Tuning a nanobody against the transcriptional regulator TtuA

The target, HTH-type transcriptional regulator TtuA from Rhizobiaceae (possibly just one domain): MSDRFEALQALVTVVSEGGFSAGAKRLGIAKSAVSRRIRDLEDRLGARLFDRTTRRIQLTESGRALHERAVALLAALEEAEEAASSASGELKGSIRVAAPVSFAVHC

The starting nanobody: QVQLVESGGSLVQPGGSLRLSCAASGRTSDLTLMGWFRQAPGKEREFVAAIVWGFDVPNYADSAKGRFTLSRDNTKNTVYLQMNSLKPDDTAVYYCAAAEEFSYRFRPRNFDYWGQGTQVTVSS

The two are predicted to dock like this:
Amino acid sequence: MSDRFEALQALVTVVSEGGFSAGAKRLGIAKSAVSRRIRDLEDRLGARLFDRTTRRIQLTESGRALHERAVALLAALEEAEEAASSASGELKGSIRVAAPVSFAVHC
Amino acid sequence: QVQLVESGGSLVQPGGSLRLSCAASGRTSDLTLMGWFRQAPGKEREFVAAIVWGFDVPNYADSAKGRFTLSRDNTKNTVYLQMNSLKPDDTAVYYCAAAEEFSYRFRPRNFDYWGQGTQVTVSS
Repeated sequence: MSDRFEALQALVTVVSEGGFSAGAKRLGIAKSAVSRRIRDLEDRLGARLFDRTTRRIQLTESGRALHERAVALLAALEEAEEAASSASGELKGSIRVAAPVSFAVHC
Repeated sequence: QVQLVESGGSLVQPGGSLRLSCAASGRTSDLTLMGWFRQAPGKEREFVAAIVWGFDVPNYADSAKGRFTLSRDNTKNTVYLQMNSLKPDDTAVYYCAAAEEFSYRFRPRNFDYWGQGTQVTVSS
């Protein structure tokens, strides 16, 4: 399961950084490792996520569709982790309530 | 520094269409996200749509899917929000926003730059 998570992170990061080299730099891993995570994901899905047959790499329709879902999945994971961390902090005698106003100014 | 300038807000009838634009100027090469939020009276600012800069991949809030289309003109550092099938509930100030760092959650606090907003009113 962690390998699948890392593959989704690789997809999203390559897209946000605009390329495999920039994505690998952002992730702090070798470009070959990013490429392998993407290829392994493509093999599992039976679909290409990037079109690598041209000088300029393009995202396929499957790649765009998976990217949308991957962002949603990673957002949900981040939200769950944040909620768990806030609950742990609240056990020390404080209650956190989300507020749109600057906390530093009003607290 | 990045400056964002919105245009295109107007009064339209229900079912109508409207195209918003946002031009970015300044140090735009560092951006990873650019898009739109909206704020109706008495409500919190909410995400509408954002485009991931690297491969021009759009992301939409559920309320926008199927009705709104976000696109980018690479030659002008401009994003467009095409809004179709407008409803009274779409009435809001629409804000252009941009971020240097990508975040999975499209929250106002994750965006570094904001326009002044453009009013969209959907009323018969």

The site is mostly helical. The binder's CDR2 sits by target Val15, Phe50 and Arg64, while CDR3 lies across Val12, Val71, Leu74 and Ala75 and reaches acidic Glu78 and Glu82. No experiments back any of this; structures and binding outcomes alike are predictions. Numbering runs sequentially along each chain, not by an antibody scheme. Mutations are always in the binder, and the residues they contact are the target's.

Candidate 1 makes Gly54→Ala and Pro58→Thr in CDR2. Gly54 grazes Val15, Ser16 and Gly18, and Pro58 brushes Arg64. This variant is predicted to gain affinity and becomes the current lead. Ala54 makes the same faint contacts, Thr58 has no stable partner, and binder Val52 and Phe55 lose Ser16 and Val14, respectively. The contacts don't explain the gain, though altered loop flexibility might.

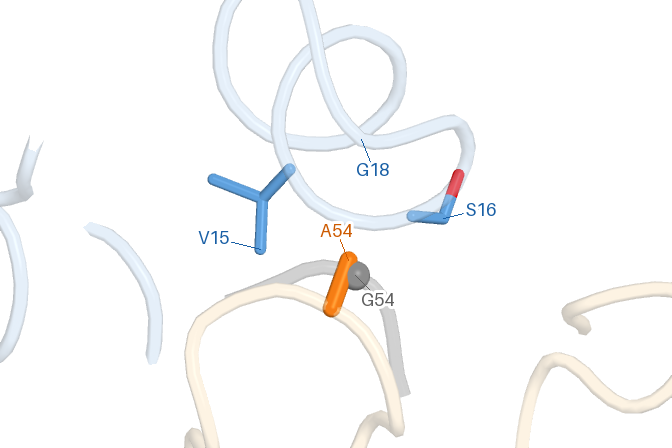
Gly54→Ala near Val15, Ser16 and Gly18, with old side chains gray, new ones orange and target residues blue. In every panel, a dashed line is a polar contact in that particular model; the text follows the consensus of the predictions, so the two can differ.

Candidate 2 tries Val57→Leu and Arg105→Tyr. Val57 rests on His67, while Arg105 lies against Ala75 and Glu79 and forms salt bridges with Glu78 and Glu82. What the pair does, basically, is sharply reduce predicted binding. The model gives no reliable pose, so the new contacts are unknown. Removing a positive charge from an acidic patch is a plausible cause, but leucine's extra bulk could contribute.

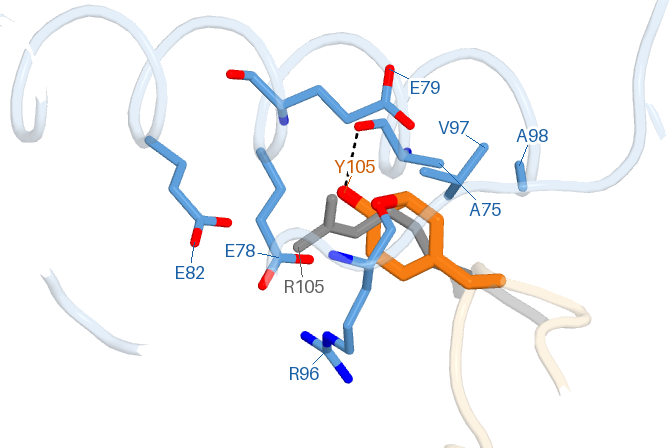
Arg105→Tyr, with target residues including Ala75, Glu78, Glu79 and Glu82.

Candidate 3 combines Val52→Pro and Phe102→Ile. Val52 touches Val15, and Phe102 spans Val12, Ser16 and Val71. For this binder, the combination greatly hinders modelled binding. Pro52 keeps Val15, but Ile102 shifts to Thr13, Ser16 and Arg26, leaving both valines. Binder Val57 picks up target Leu59, while the Phe55 backbone hydrogen bond to Arg64 and binder Glu101's salt bridge to Arg26 disappear. Both loops seem unsettled.

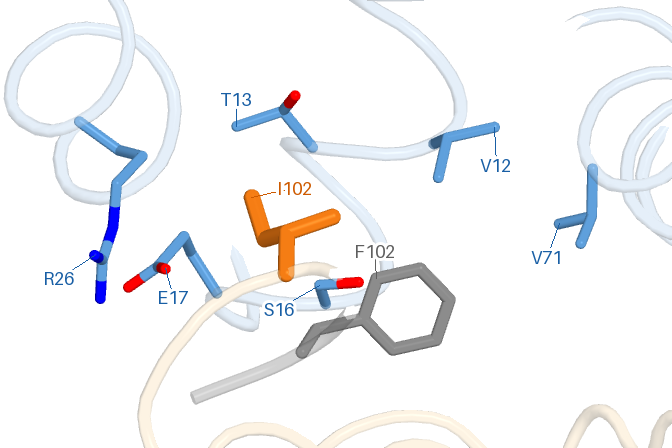
Phe102→Ile among target Val12, Thr13, Ser16, Arg26 and Val71.

Candidate 4 brings Thr32→Lys in CDR1 and Ser103→Asn in CDR3. Thr32 only skims Ser16, and Ser103 has no lasting contact. Introduced together, they improve predicted binding, and both join the current lead. Lys32 lies against Glu17 and forms a salt bridge with it, while Asn103 remains unengaged. The new charge pair is the likelier explanation, though it isn't tested alone.

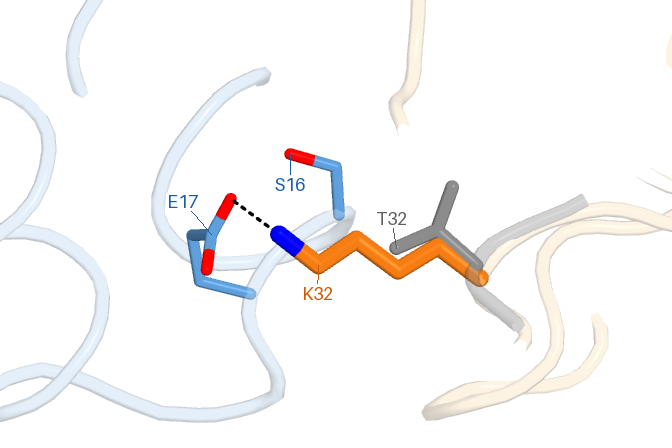
Thr32→Lys beside target Ser16 and Glu17.

Candidate 5 has Phe102→Trp and Tyr104→Trp. Phe102 covers Val12, Ser16 and Val71, and Tyr104 covers Val12, Leu74, Ala75 and Glu78. In the models, this appears to compromise binding severely. Trp102 keeps the same partners and Trp104 loses only Glu78, which hardly explains so large a drop. Two bigger rings sharing Val12 may simply fit poorly.

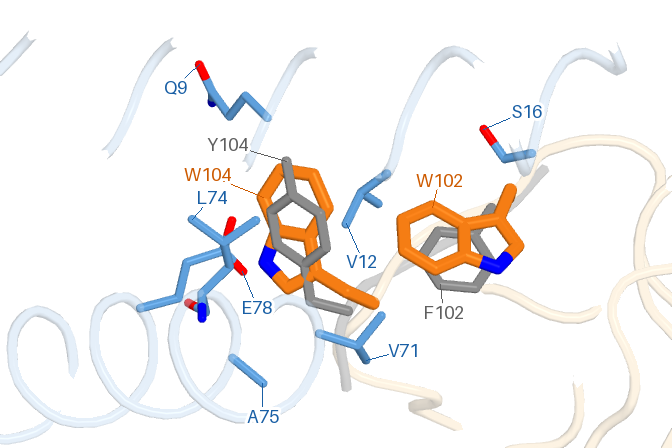
Phe102→Trp and Tyr104→Trp around target Val12, Ser16, Val71, Leu74, Ala75 and Glu78.

Candidate 6 pairs Asn59→Tyr with Tyr104→Asn. Asn59 is in glancing contact with His67, Glu68 and Val71, while Tyr104 sits on Val12, Leu74, Ala75 and Glu78. The way I see it, this is a large predicted loss for binding. Tyr59 packs against His67 and Val71 and hydrogen-bonds to His67. Asn104 touches Val71 and Ala75 and hydrogen-bonds to Glu78, but abandons Val12 and Leu74. Elsewhere, the Ala54 backbone bonds to target Arg56 and binder Val57 leaves Val15. The added hydrogen bonds apparently cannot replace the ring's hydrophobic coverage.

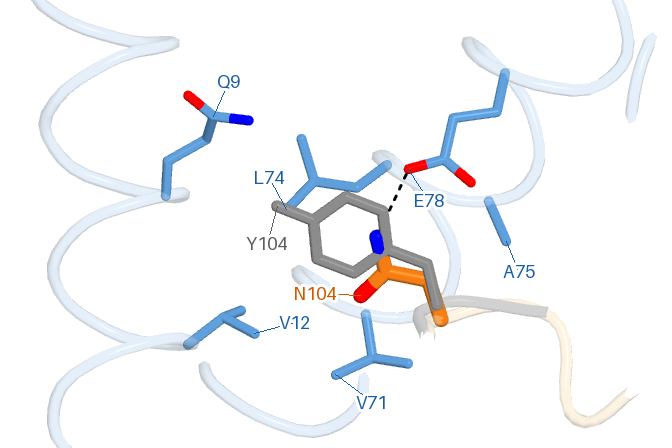
Tyr104→Asn with target Val12, Val71, Leu74, Ala75 and Glu78.

Candidate 7 carries Val52→Asn and Tyr104→Phe. Val52 leans on Val15, and Tyr104 on Val12, Leu74, Ala75 and Glu78. This variant is expected to lose affinity. Both replacements keep those partners, though binder Lys32 stops packing against Glu17. The contacts say little here. An amide may be a poor match for Val15, or the tyrosine hydroxyl may matter.

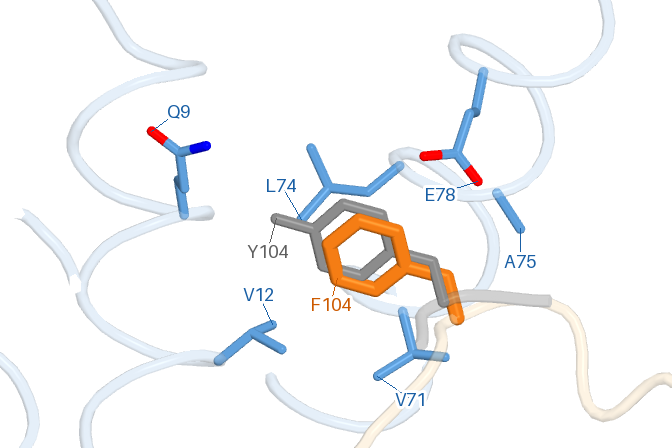
Tyr104→Phe with target Val12, Leu74, Ala75 and Glu78.

Candidate 8 makes Asp56→Thr and Phe102→Ser. Asp56 hydrogen-bonds to Arg64 through its backbone, and Phe102 contacts Val12, Ser16 and Val71. Basically, these mutations cut predicted binding drastically. Thr56 preserves the backbone bond, but Ser102 scarcely reaches Ser16 and misses both valines. I suspect the uncovered hydrophobic surface is the main cost.

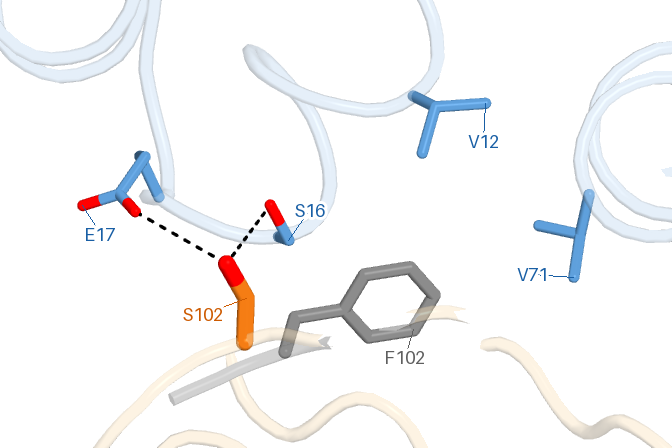
Phe102→Ser near target Val12, Ser16 and Val71.

Candidate 9 tries Val57→Phe and Tyr104→Glu. Val57 touches Val15 and His67, and Tyr104 stretches from Val12 over Leu74 and Ala75 to Glu78. For this binder, the pair is predicted to hinder binding badly. Phe57 trades Val15 for Arg64 and Glu68, keeping His67, and binder Lys32 loses its packing on Glu17. Glu104 contacts Val71, Leu74 and Ala75, but gives up Val12 and puts a negative charge beside Glu78. Repulsion probably compounds the loss of the ring.

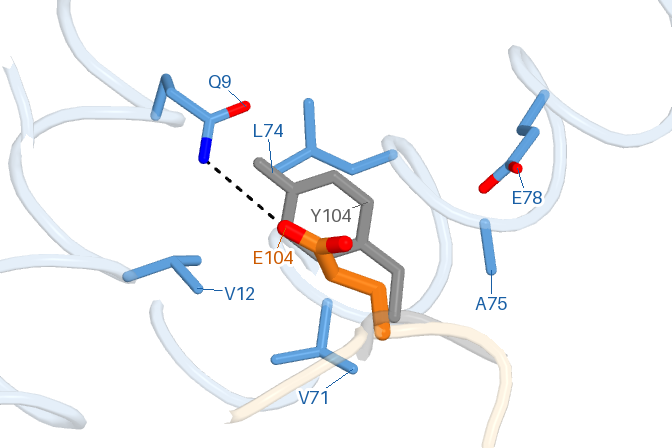
Tyr104→Glu with target Val12, Val71, Leu74, Ala75 and Glu78.

Candidate 10 combines Val52→Ile and Phe102→Leu. Val52 meets Val15, while Phe102 bridges Val12, Ser16 and Val71. When introduced, they impair computed binding to the target. Ile52 still meets Val15, but Leu102 holds only Ser16. Being hydrophobic seems insufficient at 102, where the ring's reach and flat shape may be needed to cover both valines.

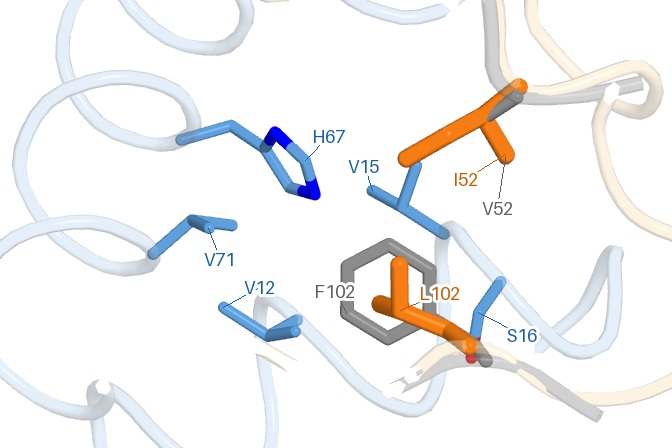
Val52→Ile and Phe102→Leu with target Val12, Val15, Ser16 and Val71.

Candidate 11 brings Trp53→Leu and Val57→Ala. Trp53 has no consistent target contact, and Val57 rests on Val15 and His67. Going by the predictions, this appears to boost binding, and both mutations enter the current lead. Leu53 is also unengaged, Ala57 keeps only His67, and binder Lys32 retains its salt bridge to Glu17 without the packing. However, binder Asn59 now packs against Glu68 and Val71, and the backbone of framework Tyr60 hydrogen-bonds to Glu68. Smaller side chains may let this stretch settle closer, though I can't credit either one alone.

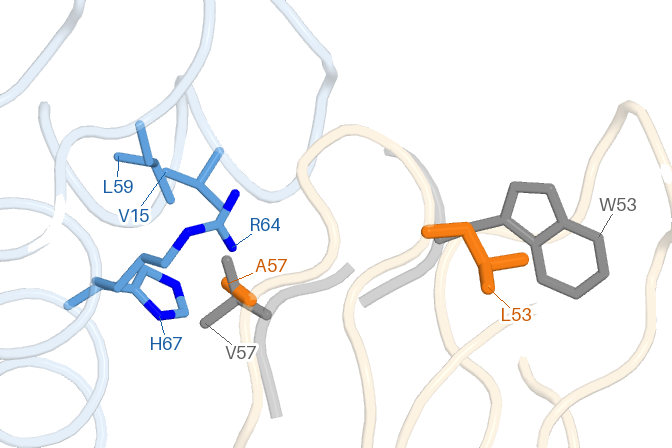
Trp53→Leu and Val57→Ala near target Val15, Leu59, Arg64 and His67.

Candidate 12 has Val52→Tyr and Phe102→Tyr. Val52 contacts Val15, and Phe102 contacts Val12, Ser16 and Val71. As I read the models, this is a loss for binding. Tyr52 adds Ser16 and His67, binder Ala54 settles on Gly18, and two like-charge approaches vanish (binder Lys32 to Arg26, binder Glu101 to Glu17). Yet Tyr102 lets go of Val71. That loss, or crowding at 52, may outweigh the rest.

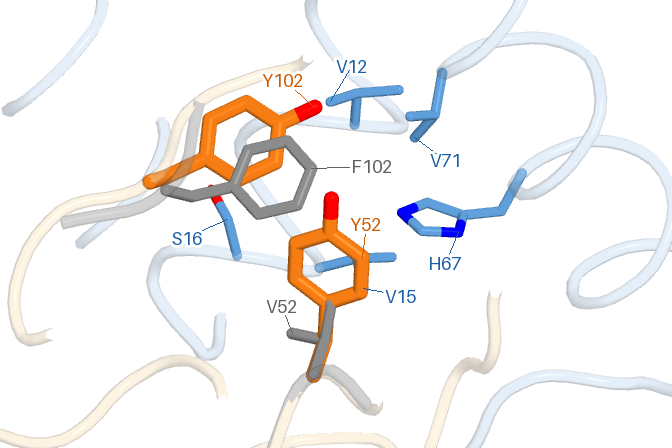
Val52→Tyr and Phe102→Tyr with target Val12, Val15, Ser16, His67 and Val71.

Candidate 13 pairs Phe55→Leu with Asp56→Gln. Phe55 nestles among target Val15, Gly18, Phe50, Ile57, Gln58 and Leu59, and both old residues bond to Arg64 through their backbones. The variant roughly keeps its predicted affinity, so the current lead stays. Leu55 drops Gly18 and Gln58 but holds the hydrophobic partners, and both backbone bonds survive. Binder Val52 gains Ser16, and binder Glu101 moves away from Glu17. Backbone bonds need no particular side chain, which may explain the tolerance.

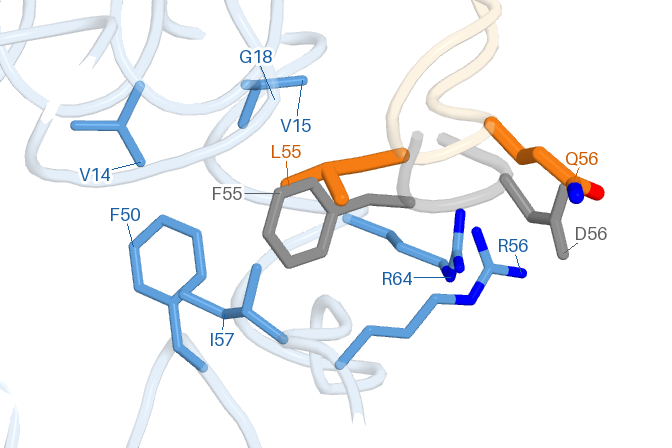
Phe55→Leu and Asp56→Gln with target Val15, Gly18, Phe50, Ile57 and Arg64.

Candidate 14 carries Val52→Gln and Asn59→Phe. Val52 sits on Val15, and Asn59 on Glu68 and Val71. What this does is reduce modelled binding steeply. Gln52 packs against Val15 and Ser16 and hydrogen-bonds to their backbones, while Phe59 swaps Glu68 for His67. Meanwhile, binder Ala57 loses His67, Tyr60 loses its bond to Glu68, and Phe102 loses Val12. The larger side chains may be prying neighbouring contacts apart.

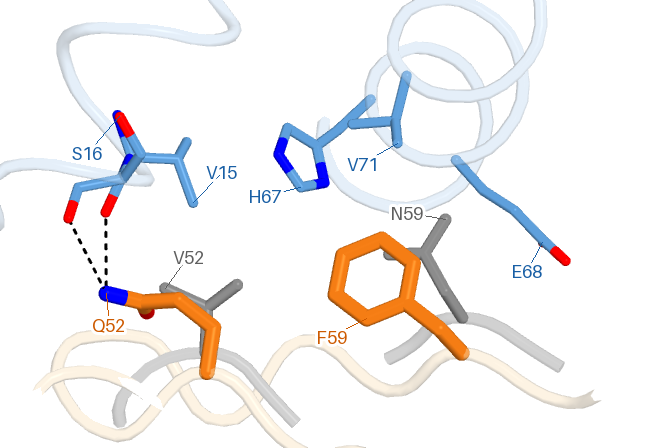
Val52→Gln and Asn59→Phe with target Val15, Ser16, His67, Glu68 and Val71.

Candidate 15 makes Val52→Thr and Phe55→Leu. Val52 touches Val15, and Phe55 occupies the pocket around target Val15, Phe50, Ile57 and Leu59. For this binder, the pair is predicted to be about binding-neutral, and neither is kept. Thr52 contacts Val15 and Ser16, while Leu55 retains just Val15, Ile57 and the backbone bond to Arg64. Threonine closely mimics valine's size and branching, which is probably why it fits.

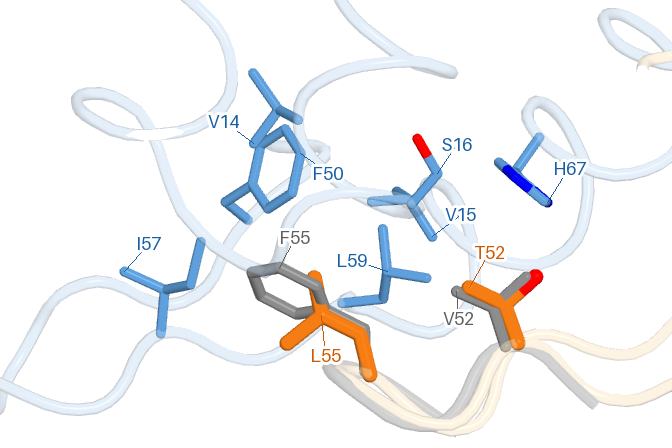
Val52→Thr and Phe55→Leu with target Val15, Ser16, Phe50, Ile57 and Leu59.

Candidate 16 tries Tyr104→Asp and Arg105→Tyr. Tyr104 covers Val12, Leu74, Ala75 and Glu78, while Arg105 lies along Ala75, Glu78 and Glu79 and pairs with the charges of Glu78 and Glu82. Once introduced, these heavily impair predicted binding. Asp104 loses its packing and sits near like-charged Glu78, Tyr105 only brushes the helix, and binder Asn59 leaves Glu68 and Val71. Trading salt bridges for likely repulsion looks ill-suited to this acidic surface.

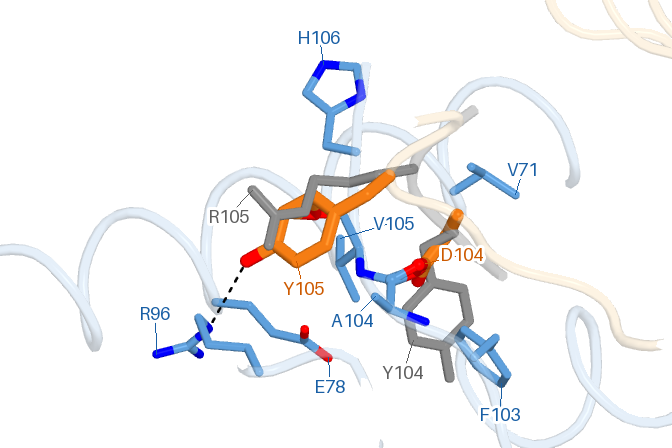
Tyr104→Asp and Arg105→Tyr, with target residues including Val71 and Glu78.

Candidate 17 combines Phe55→Leu and Asn103→Ser. Phe55 fills the pocket by target Val15, Phe50 and Ile57, and Asn103 has no regular partner. In the predictions, this appears to be neutral, leaving the current lead in place. Leu55 keeps Val15, Gly18, Ile57 and the Arg64 backbone bond, and Ser103 stays unengaged. Binder Val52 gains Ser16, and binder Glu101 leaves Glu17. With three similar results, leucine seems adequate at 55. Restoring serine at 103 with no evident cost also points to Lys32 as the useful change in candidate 4.

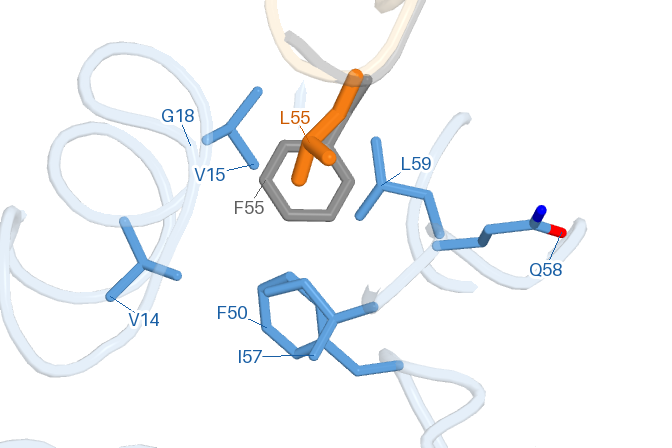
Phe55→Leu with target Val15, Gly18, Phe50, Ile57, Gln58 and Leu59.

Candidate 11 is the best design overall, predicted to bind far better than the start and with a confidently modelled interface. It carries Thr32→Lys, Trp53→Leu, Gly54→Ala, Val57→Ala, Pro58→Thr and Ser103→Asn.

Its sequence: QVQLVESGGSLVQPGGSLRLSCAASGRTSDLKLMGWFRQAPGKEREFVAAIVLAFDATNYADSAKGRFTLSRDNTKNTVYLQMNSLKPDDTAVYYCAAAEEFNYRFRPRNFDYWGQGTQVTVSS

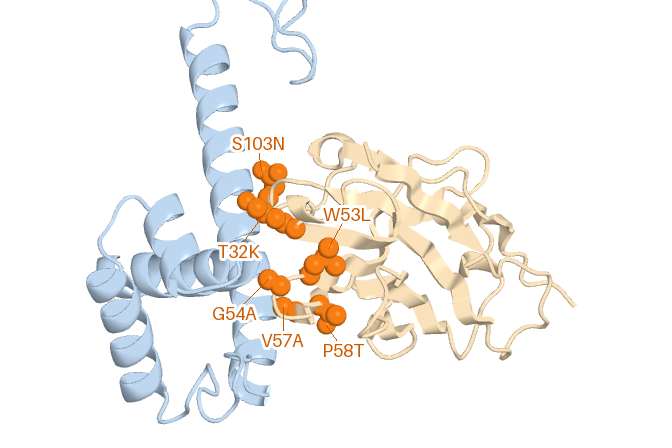
The final complex, with the target pale blue, the binder pale orange and side chains that differ from the start as orange spheres.

So what does TtuA want? Every mutation came in a pair, so single-position preferences are inferences. In CDR3, the predictions favor Phe102 across target Val12 and Val71, and Tyr104 over Val12, Leu74 and Ala75, with Phe106 also resting on Val71. They favor positive charge facing the glutamates: Arg105 and Arg107 toward Glu78 and Glu82, and Lys32 toward Glu17.

In and around CDR2, they favor a compact valine or threonine at 52, hydrophobic phenylalanine or leucine at 55, a small residue at 57 and asparagine at 59. Backbone hydrogen bonds run from 55 and 56 to target Arg64, and from 60 to Glu68.

The things to avoid are replacing either ring at 102 or 104, even conservatively, putting an acid beside target Glu78, removing the charge at 105, and adding bulk at 52, 57 or 59. In these models, extra contacts or hydrogen bonds do not make up for disturbing the existing hydrophobic fit.